# Fitting a nanobody to a carrier domain from Nocardia asteroides

The target is a small carrier domain-containing protein from Nocardia asteroides, or possibly one domain of it. The site is a mostly helical surface with an adjoining loop, mixing hydrophobic and acidic side chains. Every structure and binding effect here is computed, and nothing has been measured.

Target sequence: MTHAELVSKLVEILGEVTEGAVPPNVDTTGPQSIRALKLTSVKLLAFMVEVEDVLGIEWDDDMAPDTTASFEALAGYIYRQQQEAGAR

Starting nanobody: QVQLVESGGGLVQTGGSLRLSCAASGRTSSIRAMGWFRQAPGKEREFVSSIFKILGIRFYANSVKGRFTISRDNAKNTVYLQMNSLKAEDTAVYYCAAQTRRPSPGDPFVGYDYWGQGTQVTVSS

Predicted structure:
């Protein structure tokens, strides 16, 4: 998937997990675009688990804290991991 | 596929402290969360605490908040439950449990497929 397609998929999953509280037209720009949503820990967990399951990826234990701050950073992490899985 | 071994249970007086350990082995890379449950005689097993691999997110039952702390040593595939200010009602068998990827629901309270043998914690006055 392209980076832009990943951002769109992340918004879709987040909308499902939050039962529509995060709308499809949420602002995905900027370094704090996820953090600014102030998700509860339960919702953040459900989102990260669903992303892992839908995209067939694994989150690293040492993932940088800012990776989950924005859609762009998170999509970049996933994109890189998908490229590395293909190269293995 | 995942094996869990608890240790650290014992007898302690009210107000005392204990630290439980749970070592995981086998397919530990598949573990999404580890946690602790407890069961007193004649009662249902209840959730105590869990820690998720994802961002180290921790959850606690209301009855233990402020007294119990869960932590994880990733290098050793071990989780700990530090239990402080123990009360008689904390007397139970404590079980380590693990939630793995797929088909895990990503829920802190359910979906634990692997269980340890349990370790007895007894709090006496």
């Amino acid at each position: 998937m392209t980076h832009a397609e990943l951002v769109s998929k992340l918004v879709e999953i987040l909308g499902e997990v939050t039962e529509g509280a995060v709308p499809p037209n949420v602002d995905t720009t900027g370094p704090q675009s996820i953090r600014a949503l102030k998700l509860t820990s339960v919702k953040l967990l459900a989102f990260m688990v669903e992303v892992e399951d839908v995209l067939g990826i694994e989150w690293d234990d040492d993932m940088a804290p800012d990776t989950t701050a924005s859609f762009e950073a998170l999509a970049g992490y996933i994109y890189r991991q998908q490229q590395e899985a293909g190269a293995r | 596929q995942v094996q869990l071994v608890e240790s650290g249970g014992g007898l302690v007086q009210t107000g005392g402290s204990l630290r439980l350990s749970c070592a995981a082995s086998g397919r530990t890379s598949s573990i999404r969360a580890m946690g602790w449950f407890r069961q007193a005689p004649g009662k249902e097993r209840e959730f105590v605490s869990s820690i998720f691999k994802i961002l180290g997110i921790r959850f606690y039952a209301n009855s233990v908040k402020g007294r119990f702390t869960i932590s994880r040593d990733n290098a050793k595939n071990t989780v700990y439950l530090q239990m402080n200010s123990l009360k008689a009602e904390d007397t139970a068998v404590y079980y380590c449990a693990a939630q793995t990827r797929r088909p895990s629901p990503g829920d802190p309270f359910v979906g634990y497929d692997y269980w340890g043998q349990g370790t007895q914690v007894t709090v006496s006055s």

Numbering runs sequentially along each chain, with no antibody scheme. Replaced residues always belong to the binder, and target residues are marked as such. Each mutant is built from and compared with the template, the best design so far.

At the start, the binder's CDR2 loop lies over hydrophobic target residues such as Leu45, Met48 and Trp59. Binder Arg32, Lys53 and Arg101 form salt bridges with nearby acids.

## The acidic edge and the helix face

What happens with Arg32 to Ile, Ile54 to Met and Arg101 to Lys?

Prediction: The mutant is inferior by the score, and its binding position is uncertain. In the template, Arg32 pairs with target Glu52 and Asp53, Arg101 pairs with target Glu52 and Glu58, and Ile54 rests on target Met48 and Trp59. Isoleucine cannot form a salt bridge, which may contribute to the loss.

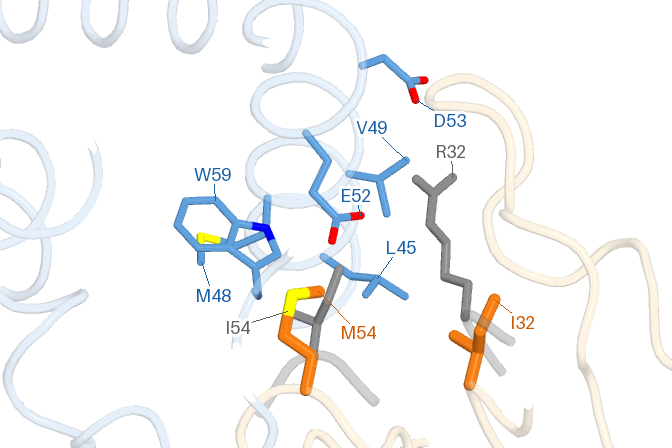
Ile54 to Met and Arg32 to Ile near target Met48, Glu52, Asp53 and Trp59, with old side chains gray, new ones orange and target residues blue. Each close-up shows one of several predicted models, with close polar atoms joined by dashes; the discussion ignores those that don't recur across predictions.

How do Arg32 to Lys, Pro105 to Ala and Gly106 to Lys fare?

Prediction: The score is essentially unchanged. The binder shifts, and Lys32 pairs with target Glu58 in place of Glu52 and Asp53. Ala105 grazes target Ala46, while Lys106 finds no lasting partner. The acidic edge seems to offer a positive charge several alternatives.

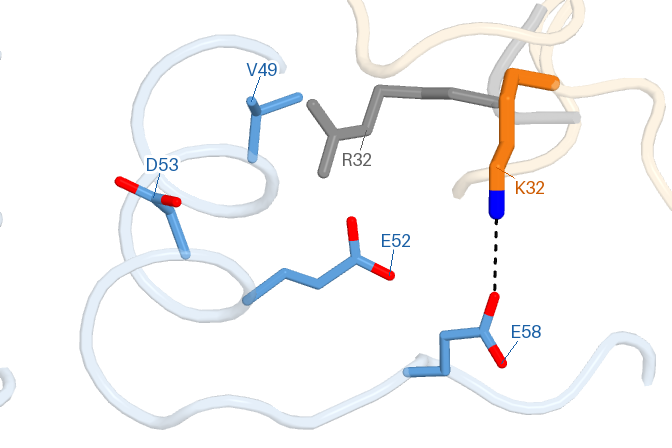
Arg32 to Lys beside target Glu52, Asp53 and Glu58.

What about Ile57 to Met, Pro105 to Ala and Pro108 to Leu?

Prediction: These are predicted to stabilize the complex, and they enter the template. All three old residues only brushed the target. Now Met57 lies against target Leu44 and Leu45, Ala105 against target Ala46, and Leu108 across target Leu45, Ala46 and Val49. Binder Arg32 also gains a salt bridge to target Glu58. Fuller coverage of the hydrophobic helix is a likely reason for the gain.

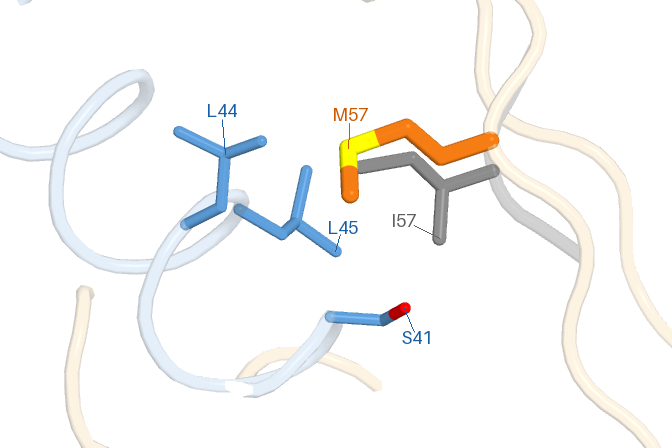
Ile57 to Met near target Ser41, Leu44 and Leu45.

What follows from Ile54 to Leu with Asp107 to Asn?

Prediction: This pair is superior by the score and is carried forward. Leu54 keeps target Met48 and Trp59 but gives up target Leu45, and position 107 makes no steady contact either way. The contacts do not explain the gain, though removing a negative charge might help against an acidic target.

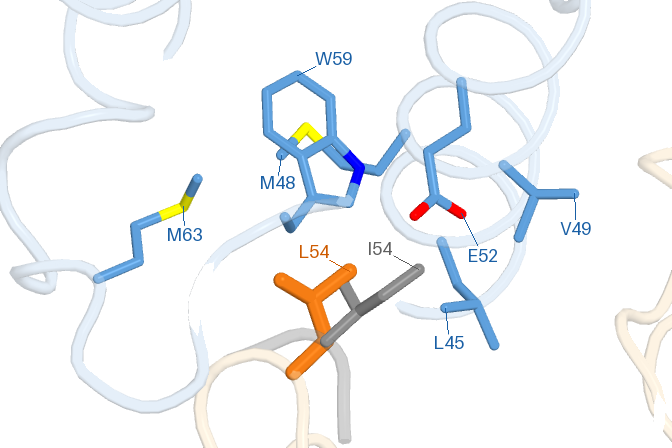
Ile54 to Leu among target Leu45, Met48 and Trp59.

## CDR2 and the surface around target Leu45

How does the complex respond to Leu54 to Tyr, Phe59 to His and Leu108 to Tyr?

Prediction: The mutant is far inferior by the score, with no reliable pose. The template's Phe59 covers target Ser41, Val42 and Leu45, and both leucines sit on hydrophobic surface. Each replacement brings a polar group to these contacts, which may suit them poorly.

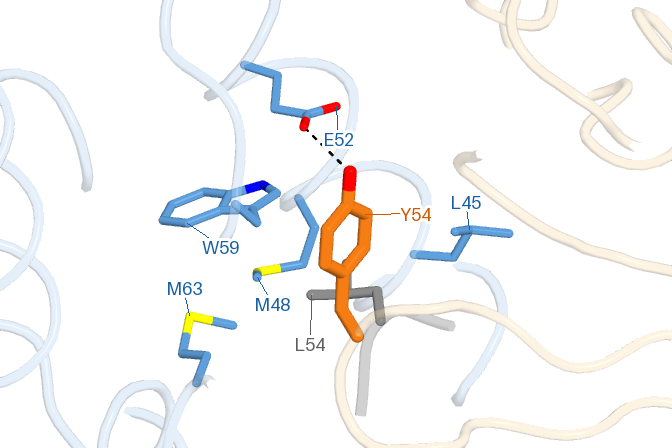
Leu54 to Tyr near target Met48, Trp59 and Met63.

What is the effect of Phe52 to Tyr, Lys53 to Arg, Ala105 to Asn and Leu108 to Tyr?

Prediction: The set is predicted to destabilize the complex greatly, leaving the binder's placement unresolved. In the template, Phe52 meets target Leu45, Lys53 pairs with target Asp61, and Ala105 touches target Ala46 and Glu50. Arginine preserves the charge, so the three polar additions along the helix are plausible suspects.

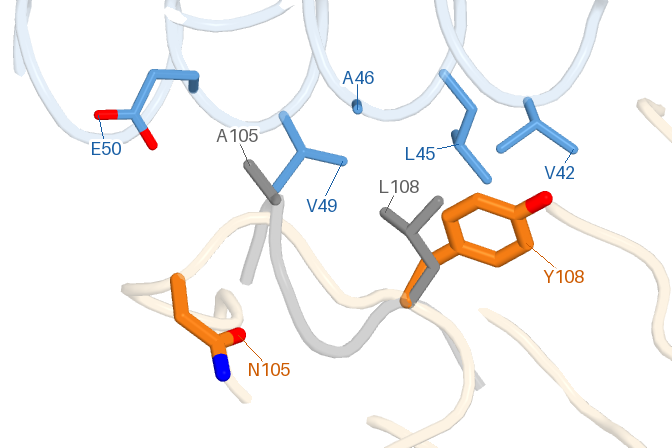
Leu108 to Tyr and Ala105 to Asn near target Leu45, Ala46, Val49 and Glu50.

And Leu54 to Tyr together with Leu55 to Ile?

Prediction: The score is far inferior, and no dependable pose emerges. These leucines normally cover target Met48 and Trp59, and target Met63 and Thr68, respectively. A bulky ring beside a side chain that branches near the backbone may fit this surface badly.

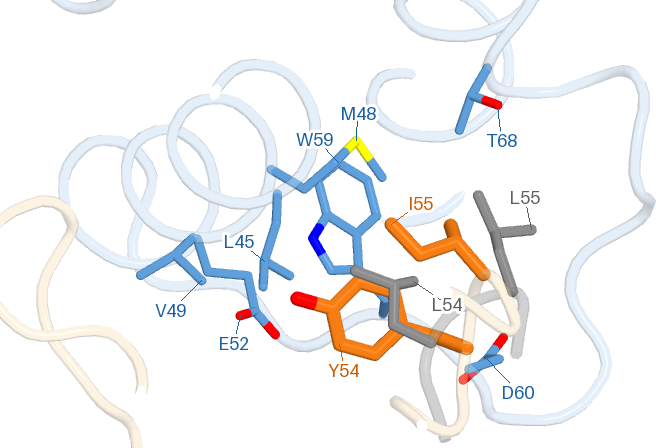
Leu54 to Tyr and Leu55 to Ile near target Met48, Trp59 and Thr68.

What do Phe52 to Trp, Arg102 to His and Ser104 to Asn do?

Prediction: They are predicted to destabilize the complex severely. Trp52 still meets target Leu45. His102 touches target Glu52 and Asp53 but lacks the arginine's salt bridges to target Glu52 and Glu58. Asn104 loses the serine's faint contacts, and binder Leu55 leaves target Thr68. Which change matters most is unclear.

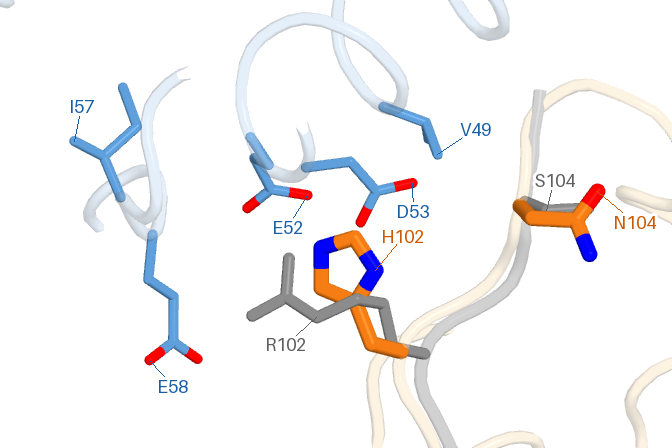
Arg102 to His and Ser104 to Asn by target Glu52, Asp53 and Glu58.

Where do Phe52 to Met, Leu55 to Glu and Phe59 to Lys lead?

Prediction: This mutant is much inferior by the score and cannot be placed with confidence. Charges replace the hydrophobic groups that covered target Met63, Val42 and Leu45. Burying a charge without a partner is usually costly, which could explain the result.

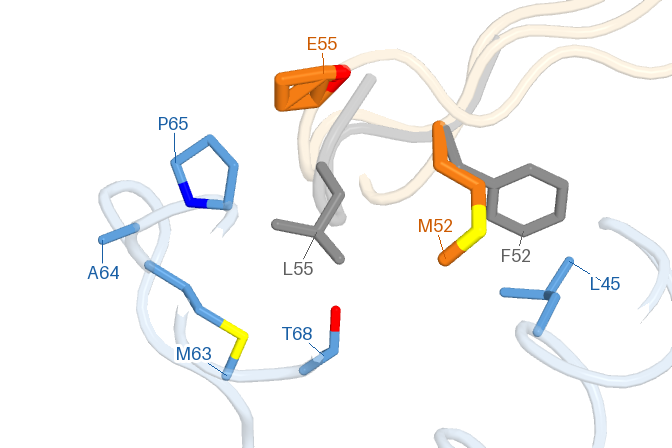
Leu55 to Glu and Phe52 to Met, overlaid on the template's pose, near target Leu45, Met63 and Thr68.

How about Leu55 to Val, Phe59 to Tyr and Leu108 to Ile?

Prediction: A large destabilization is predicted, with the pose left in doubt. The replacements look mild, but valine shortens the side chain facing target Met63, tyrosine adds a hydroxyl near target Val42, and isoleucine moves a branch over target Leu45. Shape may matter here as well as hydrophobicity.

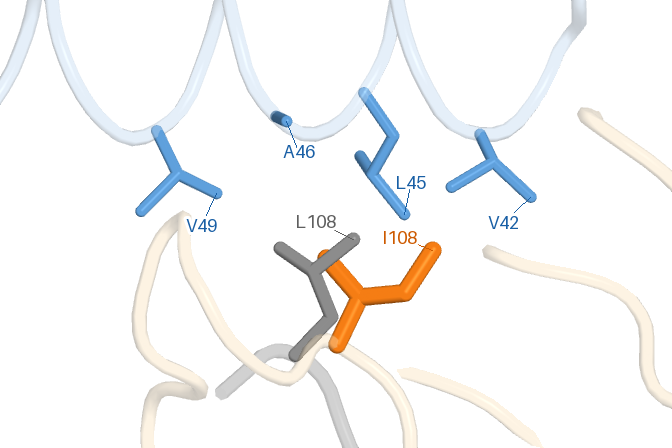
Leu108 to Ile near target Leu45, Ala46 and Val49.

## The aromatic positions and their charged neighbors

What comes of Phe52 to Leu, Lys53 to Pro, Arg102 to Lys and Pro103 to Leu?

Prediction: The combination is far inferior by the score. Pro53 forfeits the salt bridge to target Asp61, and Lys102 pairs with target Asp53 instead of Glu52 and Glu58. Leu52 keeps target Leu45, while Leu103 only skims target Val49. Binder Ala105 and Leu108 also lose helix contacts, suggesting that the disturbance spreads.

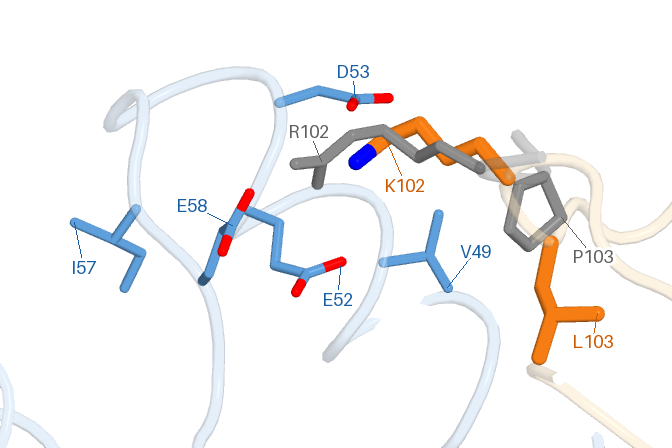
Arg102 to Lys and Pro103 to Leu near target Val49, Glu52, Asp53 and Glu58.

What if the replacements are Phe52 to Leu, Phe59 to Met and Ser104 to Leu?

Prediction: They are predicted to destabilize the complex sharply. Leu52 and Met59 both reach target Leu45, but Met59 misses target Ser41, and Leu104 hardly meets the target. Binder Leu108 trades target Val49 for Val42. The two rings may provide a broad surface that these side chains cannot match.

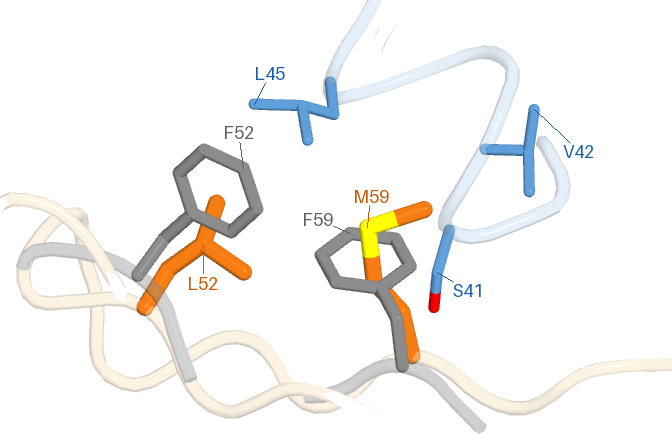
Phe59 to Met and Phe52 to Leu over target Ser41, Val42 and Leu45.

How do Arg32 to Pro, Leu54 to Tyr and Leu55 to Met compare?

Prediction: By the score, they are greatly inferior. Met55 keeps the leucine's partners. Tyr54 leaves target Met48 for Leu45 and Val49, and hydrogen-bonds to target Glu52. Meanwhile Pro32 loses the salt bridge to that glutamate, and binder Lys53 separates from target Asp61. The new hydrogen bond apparently cannot offset these losses.

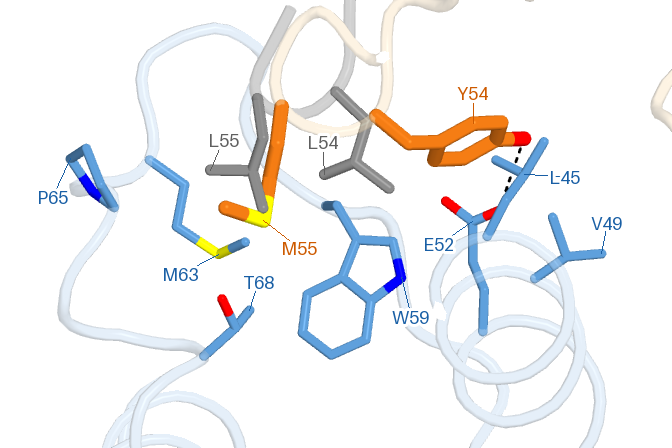
Leu54 to Tyr and Leu55 to Met near target Leu45, Glu52, Trp59 and Met63.

What results from Phe59 to Ala and Ser104 to Thr?

Prediction: The pair is predicted to destabilize the complex substantially. Ala59 loses the ring's hold on target Ser41, Val42 and Leu45, whereas Thr104 remains peripheral, like the serine. The missing ring is the likelier cause.

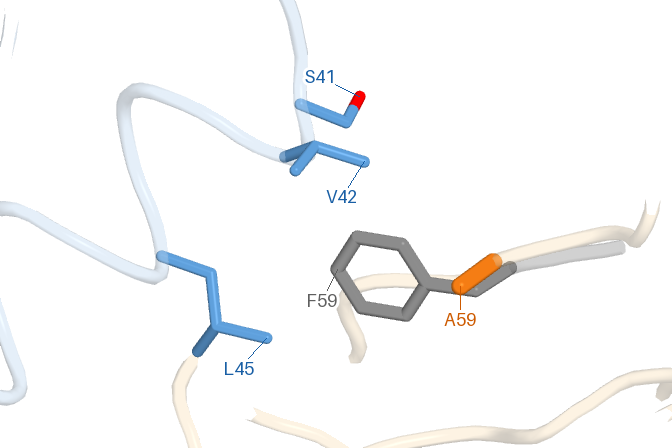
Phe59 to Ala by target Ser41, Val42 and Leu45.

And Arg32 to Tyr, Phe52 to Ser and Phe59 to Leu?

Prediction: The mutant comes out far inferior by the score. Tyr32 and Leu59 make no lasting contact, and Ser52 scarcely reaches target Leu45. Binder Leu54 and Leu55 move onto that leucine, but seemingly cannot make up for two rings and a salt bridge.

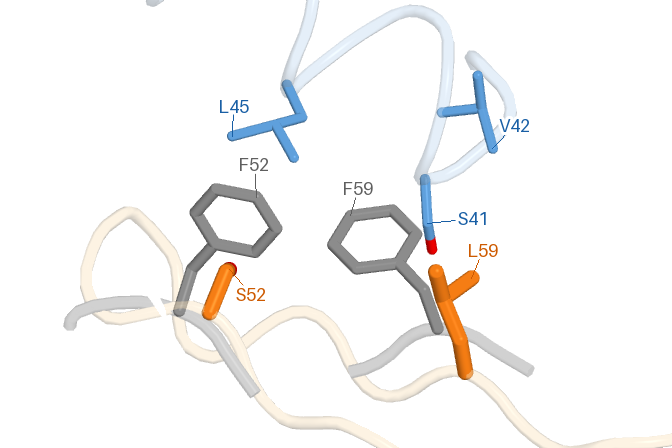
Phe59 to Leu and Phe52 to Ser near target Ser41, Val42 and Leu45.

## CDR3 and CDR2 along the helix

What happens with Ala33 to Ser, Phe52 to Trp and Arg102 to Leu?

Prediction: The mutant is superior by the score and becomes the template. Ser33 stays clear of the target, and Trp52 retains target Leu45. Leu102 exchanges salt bridges for packing against target Val49, Glu52 and Asp53, while binder Pro103 settles onto that valine. Trp52 and the loss of Arg102 also featured in the much inferior His102 mutant, so neither alone decides the outcome. Hydrophobic cover for target Val49 may be the difference.

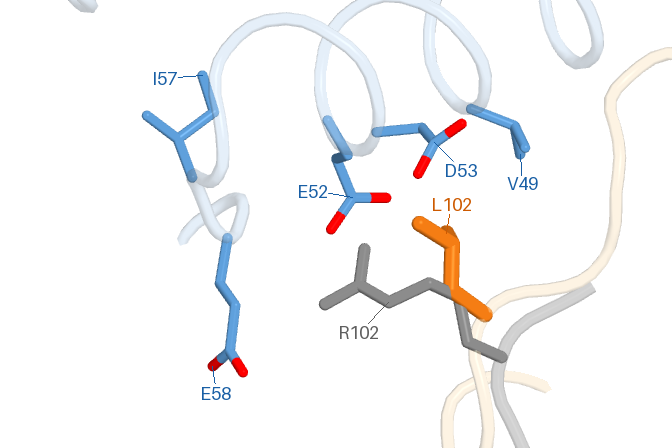
Arg102 to Leu beside target Val49, Glu52, Asp53 and Glu58.

What do Leu54 to Ile, Met57 to Leu and Ala105 to Pro bring?

Prediction: They are predicted to destabilize the complex. Ile54 swaps target Met63 for Leu45, and Leu57 keeps target Leu45 but loses Ser41 and Leu44. Pro105 has the same partners as alanine. The reduced reach in CDR2 is a plausible cause.

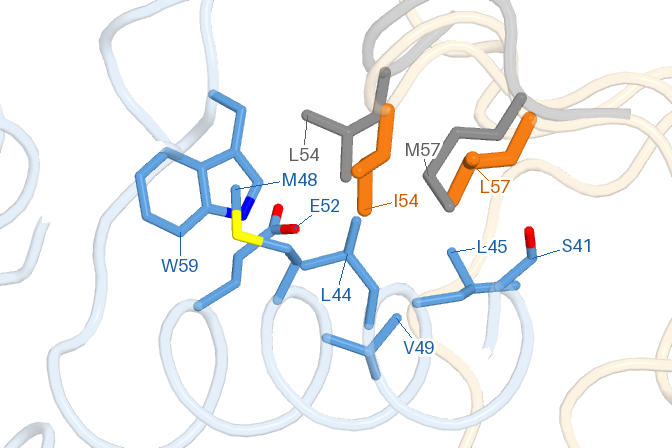
Leu54 to Ile and Met57 to Leu near target Leu44, Leu45, Met48 and Trp59.

How do Leu54 to Phe and Leu108 to Val perform?

Prediction: The score is far inferior. Phe54 keeps target Met48, Trp59 and Met63, but binder Leu55 and Met57 each lose a contact. The shorter Val108 holds target Leu45 while releasing Ala46 and Val49. One position may be overfilled and the other underfilled.

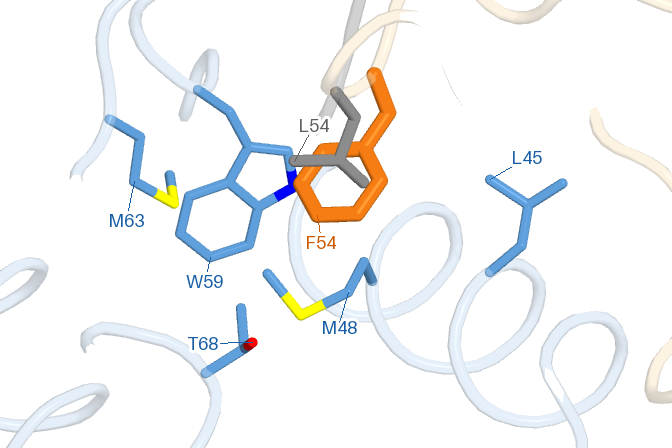
Leu54 to Phe among target Met48, Trp59 and Met63.

What about Gln99 to Leu, Ala105 to Phe, Gly106 to Ser and Val110 to Gly?

Prediction: These are predicted to stabilize the complex and are kept. Phe105 retains target Ala46 and Glu50 and extends to target Glu16 and Val17. The other three positions make no steady contact before or after. The wider footprint is the most visible explanation, although effects on loop shape cannot be excluded.

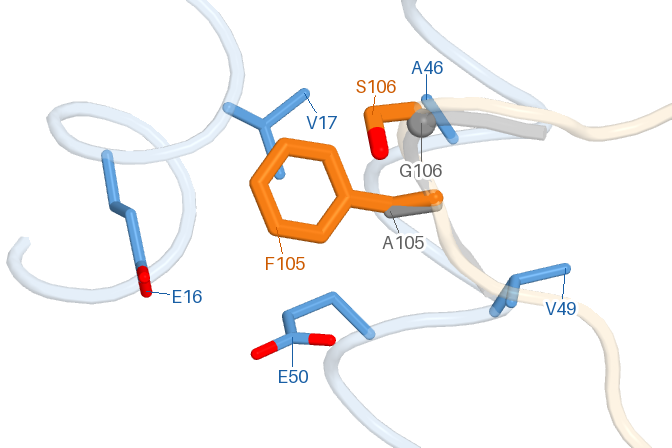
Ala105 to Phe and Gly106 to Ser near target Glu16, Val17, Ala46 and Glu50.

## What this target wants

That last mutant is the best overall, far superior to the start by the score and with a confidently modelled interface.

Final nanobody: QVQLVESGGGLVQTGGSLRLSCAASGRTSSIRSMGWFRQAPGKEREFVSSIWKLLGMRFYANSVKGRFTISRDNAKNTVYLQMNSLKAEDTAVYYCAALTRLPSFSNLFGGYDYWGQGTQVTVSS

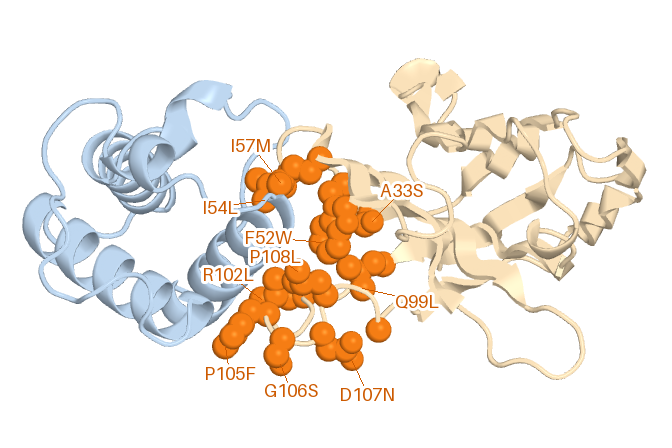
The final complex, with the target pale blue, the binder pale orange and side chains that differ from the start as orange spheres.

Replacements always came in groups, so preferences at single positions are inferences. The predictions favor broad hydrophobic coverage of target Leu45, with large rings from binder Trp52 and Phe59 and the long side chain of Met57. They favor leucine at binder positions 54 and 55, facing target Met48, Trp59 and Met63.

In CDR3, they favor Leu108 across the helix, Leu102 and Pro103 on target Val49, and Phe105 reaching toward target Val17. At the edges, they favor positive charges at binder positions 32 and 53, paired in the final design with target Glu52 and Asp61.

The predictions argue against rings at binder position 54, smaller side chains at 52, 59 or 108, and polar or charged groups on the hydrophobic center. Even replacements that look conservative deserve caution there.